Designing a minibinder against bacterial Cu-Zn superoxide dismutase

The target, a bacterial Cu-Zn superoxide dismutase: MKQFSLPLAALGAALMMAPTAALCETASVTINAISAEGVGDEIGKATISDSDKGAVIDIEVKGLSAGEHGMHIHEKGDCGPGEKDGKKVAGLAAGSHFDPAKTGKHEGPEGHGHMGDLPKLNVEGDATKASLTAPNVKVADIVGRSLMIHAGGDNYTDQPALGGGGARVACGVIKAAQ

The starting design, a helical minibinder of 77 residues: GLSPEERHAFSDFREDMTTLMAQDFGKKKKISKKERKEFMKYYRKQAKKLKKLPKLLKSKEFKEFYKEMMRFLKKKQ

Computed backbone of the complex, before any changes:
Amino acid sequence: MKQFSLPLAALGAALMMAPTAALCETASVTINAISAEGVGDEIGKATISDSDKGAVIDIEVKGLSAGEHGMHIHEKGDCGPGEKDGKKVAGLAAGSHFDPAKTGKHEGPEGHGHMGDLPKLNVEGDATKASLTAPNVKVADIVGRSLMIHAGGDNYTDQPALGGGGARVACGVIKAAQ
Amino acid sequence: GLSPEERHAFSDFREDMTTLMAQDFGKKKKISKKERKEFMKYYRKQAKKLKKLPKLLKSKEFKEFYKEMMRFLKKKQ
């Protein structure tokens, strides 16, 4: 008596190679209005995420005047005021534009100056939502620093000095996301 | 050119001066003689702190920034 051999059905295991996506760090920012008197009300938030094109800044804020606003990472994670010659100055505790290579230059988000020089924020209405890419920034370099929004714009040069941003009007500390 | 430390000190000095000019004078069309005099007193006090960096004080970068400040103040005369 001959045995029937059943053909073994080949279960094709498709090895789903999960893409080894680059591990992306993410930071969060609560953005407050600031003045010479200190840190004021929350006016928005940002999320900063690594990508293959640099750090992506997803920002949502309200209460800024219409127009272009310079936006920069400042070296210290403290949005508080400071004093210069007996005058209180908004956001002075945050220090200068973040410049770990000590370039001393303001050349915009795609230049070779301050690492902290970010794309400007365009405000058209009462609230603004934007997604901006900073090619020279990684999240790991900026956690514990501050995100600063200025009253004026940014022409991405040192003429006028620091691109013309001027007064500091909003700030948040950059925290590692949970 | 300037060393990294001199560039950092210049960047800090420039940031402080422009922040104060913007806060005190940014929205004004004119500043008074008294305000101008007080600002120049402050400038000299801050520049004095840079005397330890004489190459910075003599640099093209510092001189160009000084001229920029003077132009700003003159426009508001």

The site is made mostly of target loops, with a lysine-rich stretch from K84 to V89 contributing strand residues. Binder helix 1 reaches this stretch and also lies against target S96, H97, K102 to G104, H114 and the loop from D158 to R168. Binder helix 2 meets target K84 and D85, while helix 4 meets target P160 and A161. All structures here are modeled, so every effect on binding is a prediction and not a measurement. Each variant is compared with the working design, the best one so far.

Binder Y42, in helix 2, rests against target K84 and D85. What does Y42F do? The variant scores far above the start and becomes the working design. F42 keeps both neighbors and adds target K87, while binder T19 and L20 gain contact with target R168 and K87, respectively. The tyrosine hydroxyl may have been costly to shield from water without a good hydrogen-bond partner.

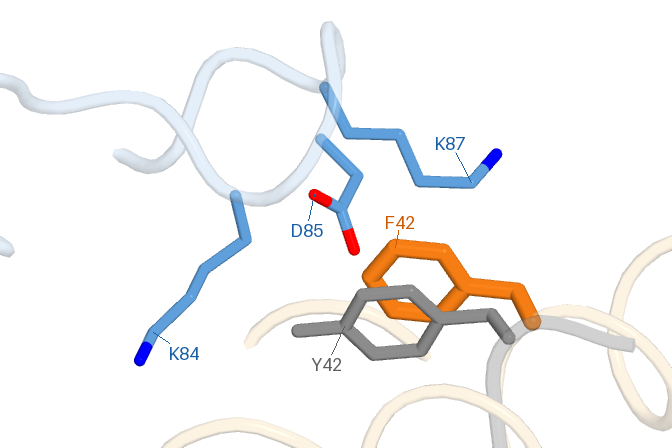
Y42F is shown with the old side chain in gray, the new one in orange, and target K84, D85 and K87 in blue. These views use one predicted model apiece and draw its polar contacts as dashes; the text follows the consensus of the predictions, so the two can differ.

Binder L20, in helix 1, touches target K87 and V89, while E64, in helix 4, has no lasting contact. How do L20K and E64Q fare together? Predicted binding is greatly reduced, and both are dropped. The binder can no longer be placed reliably. A positive charge beside the target's lysines is a plausible cause, although the replacements cannot be judged separately.

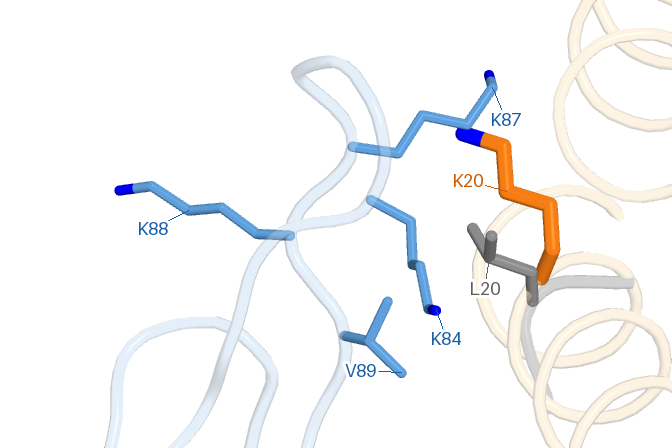
L20K is overlaid on the earlier design's pose, beside target K84, K87, K88 and V89.

What if the same leucine, against target K87 and V89, undergoes L20I? This variant is expected to be a stronger binder, and I20 is carried forward. It keeps the same partners, and binder E15 gains a hydrogen bond to target H97. Isoleucine branches closer to the backbone, which may seat the helix better while preserving the nonpolar contact.

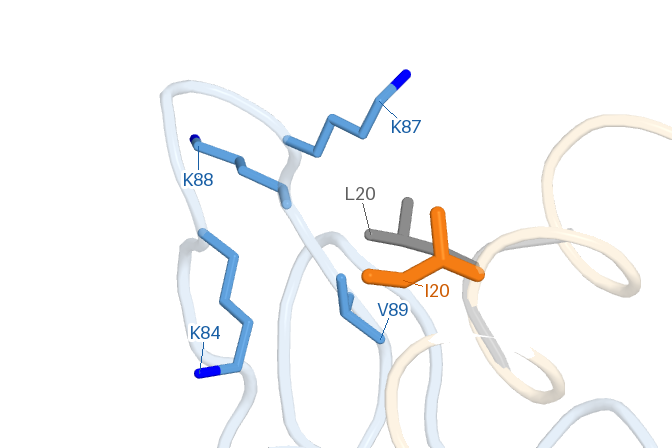
L20I appears with target K84, K87, K88 and V89.

Binder T19, in helix 1, leans on target R168. What follows from T19Y? Predicted binding is essentially unchanged, so T19 stays. The tyrosine hydrogen-bonds to target H97 and touches H150, L162, G166 and R168, but binder P4 and R7 lose contacts with target K102 and T103. Gains in the middle of the helix may be offset by losses near its start.

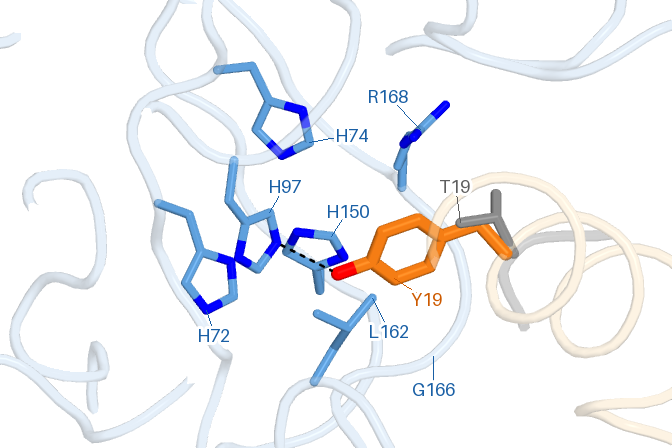
T19Y is shown among target residues including H97, H150, L162, G166 and R168.

Binder D24, in helix 1, forms a salt bridge with target K87. Does D24E matter? The variant scores about level with the working design and is not adopted. E24 keeps the bridge and also lies against the lysine, whose flexibility probably accommodates either length of acid.

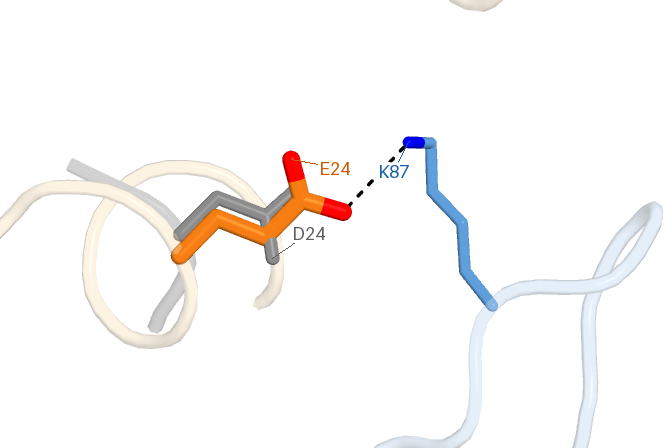
D24E is drawn beside target K87.

Binder S11, in helix 1, grazes target S96, G104 and H114, and binder F42 contacts target K84, D85 and K87. What happens with S11T and F42Y? The pair scores far below the working design and is discarded. T11 hydrogen-bonds to target H114, but Y42 lacks the contact with target K84, and binder T19 leaves target R168. The earlier result at position 42 makes the restored hydroxyl the likelier cause, though S11T is not tested alone.

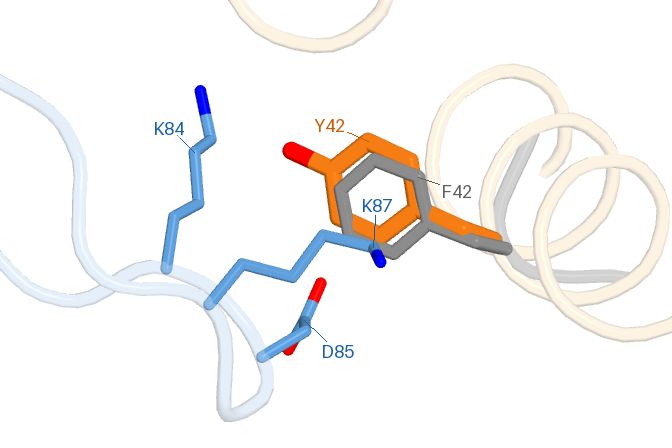
F42Y appears with target K84, D85 and K87.

Binder T19 touches target R168, and binder I20 touches target K87 and V89. What comes of T19E with I20Y? A much weaker binder is expected, and neither replacement is kept. No dependable pose emerges, so contacts cannot explain the result. The ring may be too bulky for position 20, but the new acid could also contribute.

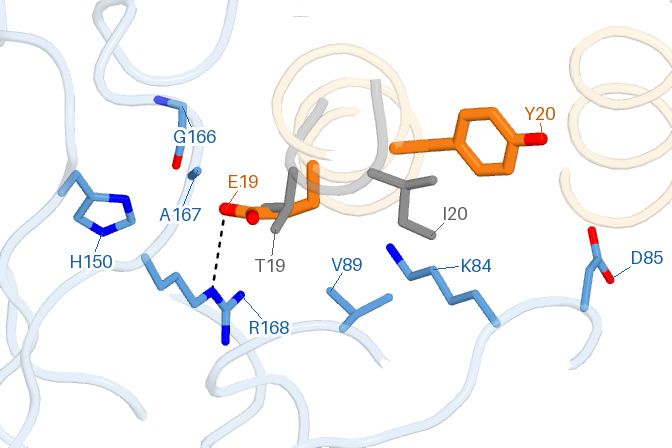
T19E and I20Y are shown with target residues including K84, V89, H150 and R168.

Binder K49, in helix 2, makes a salt bridge with target D85. How does K49H compare? It leaves predicted binding about the same, and K49 remains. The histidine only brushes D85, and the pose shifts, exchanging several helix 1 contacts. Either this bridge contributes little or the new contacts compensate for it.

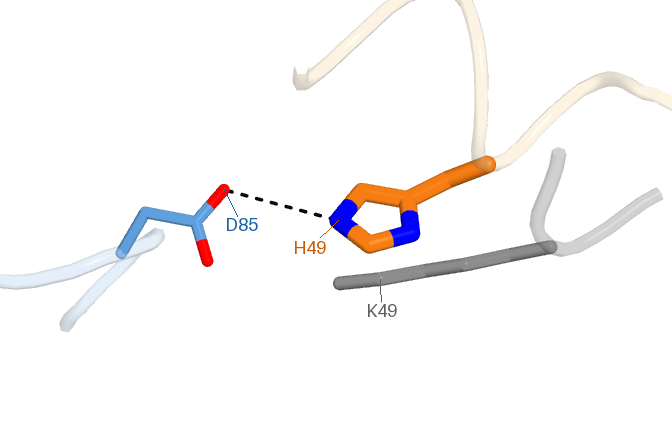
K49H is drawn next to target D85.

Binder F42 sits against target K84, D85 and K87. What is the effect of F42M? The two designs score about equally, and F42 is retained. Methionine touches only D85, while binder I20 picks up target K84 and binder Q23 picks up target V89. An aromatic ring thus seems dispensable, and what phenylalanine and methionine share is a nonpolar character with no hydroxyl.

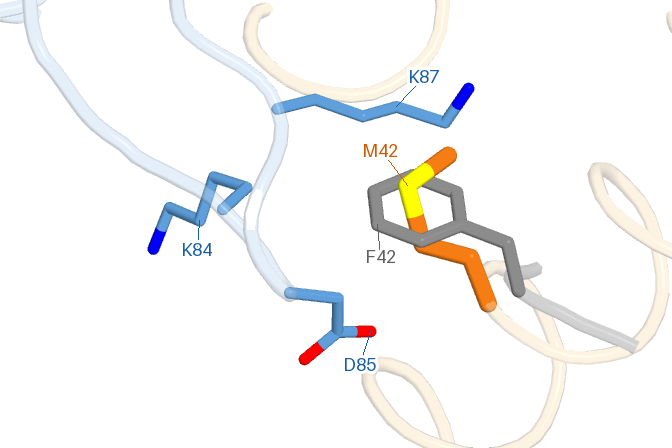
F42M appears with target K84, D85 and K87.

Binder E5, early in helix 1, pairs with target K102 in a salt bridge. What does E5L bring? Predicted binding is sharply reduced, so E5 stays. Leucine finds no steady partner, and binder P4 and R7 also lose their contacts with target K102. The charge pair may help hold this end of the helix against the loop.

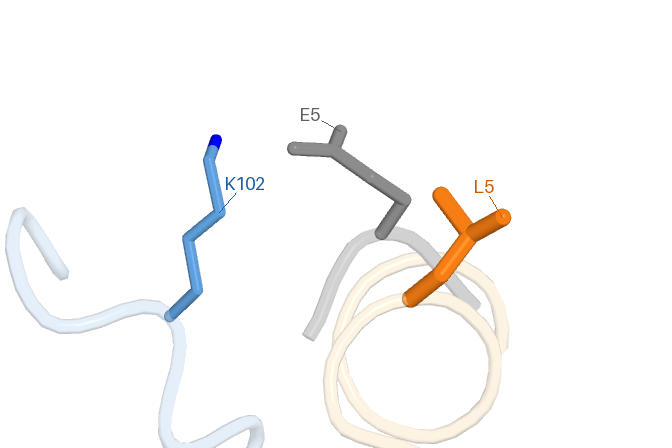
E5L is shown near target K102.

Binder Q46, in helix 2, hydrogen-bonds to target D85. How does Q46Y fare? It scores below the working design and is set aside. Tyrosine lies against target K84 instead, while binder D16 loses its packing there and binder I20 moves from target K87 to K84. The lost hydrogen bond and the disturbed neighbors probably outweigh the new contact.

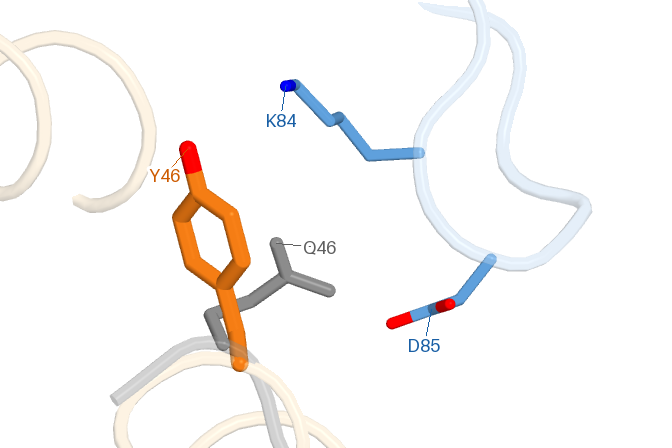
Q46Y is drawn with target K84 and D85.

Binder R14, in helix 1, forms a salt bridge with target D158 and a hydrogen bond to the backbone of target G104. What happens with R14Q? The variant is expected to be a weaker binder, and R14 is kept. Glutamine makes neither interaction and touches target A161 instead. It apparently lacks the reach and charge to link the two loops.

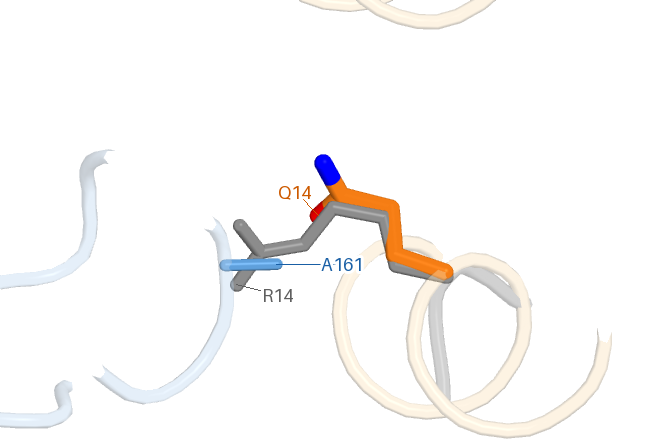
R14Q is shown near target A161, with the old binder overlaid on the new pose.

Binder E68, in helix 4, rests on target P160 and A161 and hydrogen-bonds to the A161 backbone. What does E68S do? Predicted binding is reduced, and the working design stands. Serine makes no lasting contact, probably because it is too short to reach the loop.

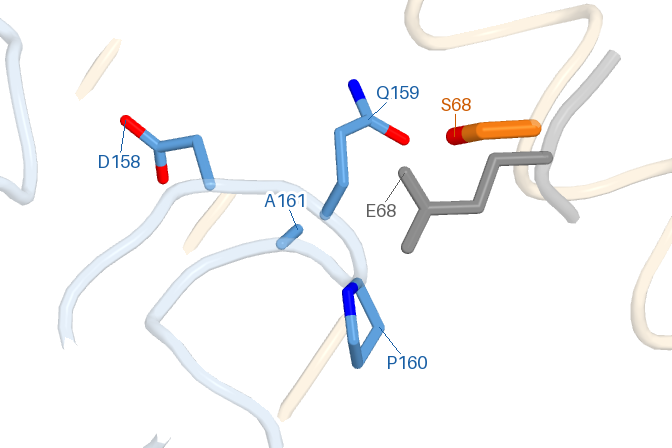
E68S appears beside target D158, Q159, P160 and A161.

Binder A22, in helix 1, lies against target G166 and A167. What follows from A22G? The variant scores above the working design and takes its place. Glycine only skims A167, while binder R14 gains contact with target L162. Although glycine usually destabilizes a helix, removing the methyl group may let this one settle more comfortably against the loop.

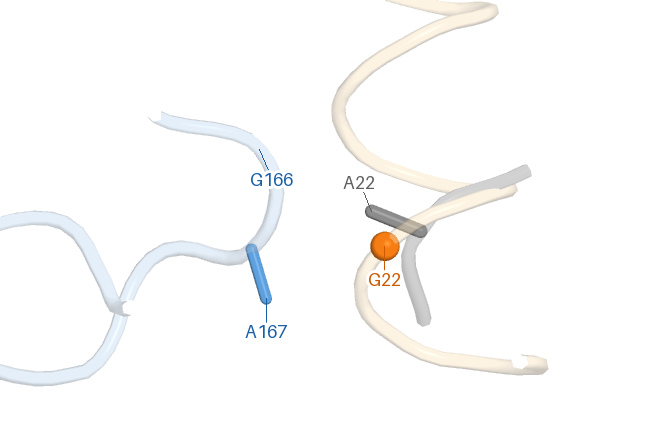
A22G is shown with target G166 and A167.

Binder E68 still contacts target P160 and A161. How does E68R compare? This variant is expected to be a far weaker binder and is dropped. Arginine hydrogen-bonds to target Q159 but gives up the glutamate's contacts, and binder R14 leaves target L162. Taken with E68S, this suggests that length is not enough and that the position needs a group able to reach the A161 backbone and accept its hydrogen bond.

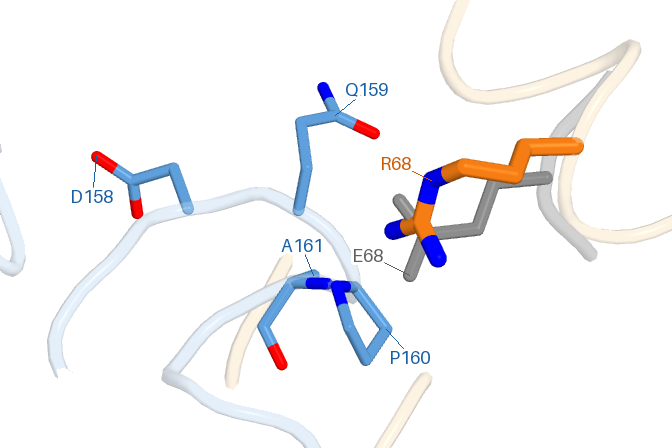
E68R is drawn beside target D158, Q159, P160 and A161.

In helix 1, binder T18 lightly touches target A161, L162, G166 and A167, and binder Q23 hydrogen-bonds to the backbone of target K88 and A90. What do T18Q and Q23M do together? Predicted binding is reduced, so neither is carried forward. Q18 lies against target A161 and M23 against target V89. Methionine cannot replace the amide's hydrogen bonds, which may explain the decline, but T18Q could share responsibility.

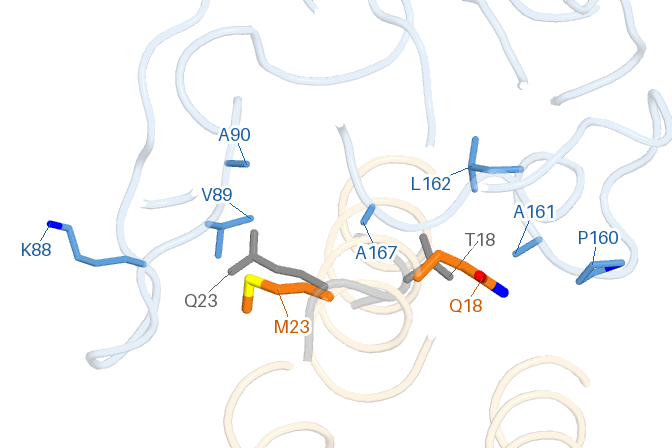
Q23M and T18Q appear with target residues including K88, V89, A90, A161 and L162.

In helix 1, binder H8 has no steady partner, and binder S11 grazes target G104 and H114. What comes of H8M with S11Q? Predicted binding is improved, and both enter the working design. M8 packs against target D99 and K102. Q11 touches target S96 and H114 and hydrogen-bonds to H114 and the H97 backbone, although binder R14 loses contact with target L162. The longer side chains seem to fill unused space, but neither can be credited alone.

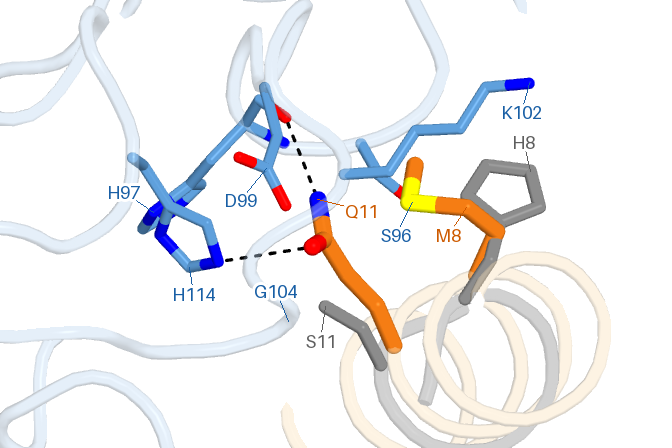
S11Q and H8M are shown with target S96, H97, D99, K102, G104 and H114.

The best design overall carries H8M, S11Q, L20I, A22G and Y42F. It scores far above the start, and its interface is modeled with confidence.

Its sequence: GLSPEERMAFQDFREDMTTIMGQDFGKKKKISKKERKEFMKFYRKQAKKLKKLPKLLKSKEFKEFYKEMMRFLKKKQ

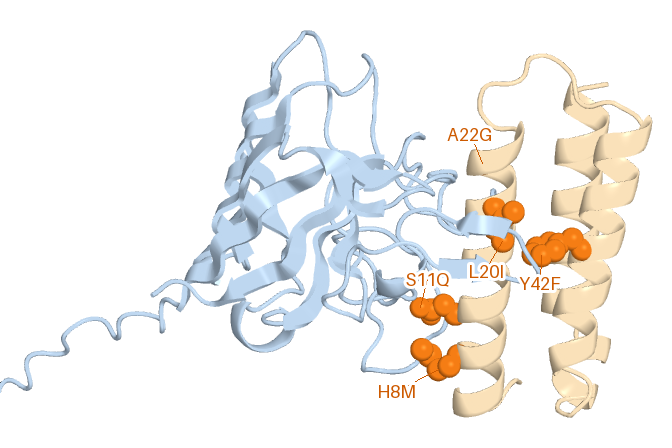
The whole final complex has the target in pale blue, the binder in pale orange, and the side chains that differ from the start as orange spheres.

Against this target, the predictions favor an interface carried by binder helix 1, with polar side chains matched to the target's charges and exposed backbone. They favor an acid at binder position 5 near target K102, although that bridge is not a steady feature of the final model, and arginine at 14 for target D158 and G104. Either acid serves at 24. Methionine at 8 and glutamine at 11 are favored as a pair, and the case for glutamine at 23 also rests on a paired change. Binder R7, D12, E15 and D16 make hydrogen bonds or salt bridges, but their importance is untested.

Beside the target's K84 to V89 stretch, the predictions favor nonpolar side chains, namely isoleucine at binder position 20 and phenylalanine or methionine at 42, with glutamine at 46 bonding to target D85. Along the target's D158 to R168 loop, they favor glycine at binder position 22 and glutamate at 68. They disfavor tyrosine at 42 or 46, leucine at 5, glutamine at 14, serine or arginine at 68 and, less certainly, lysine or tyrosine at 20. As T19Y shows, extra contacts alone need not improve predicted binding.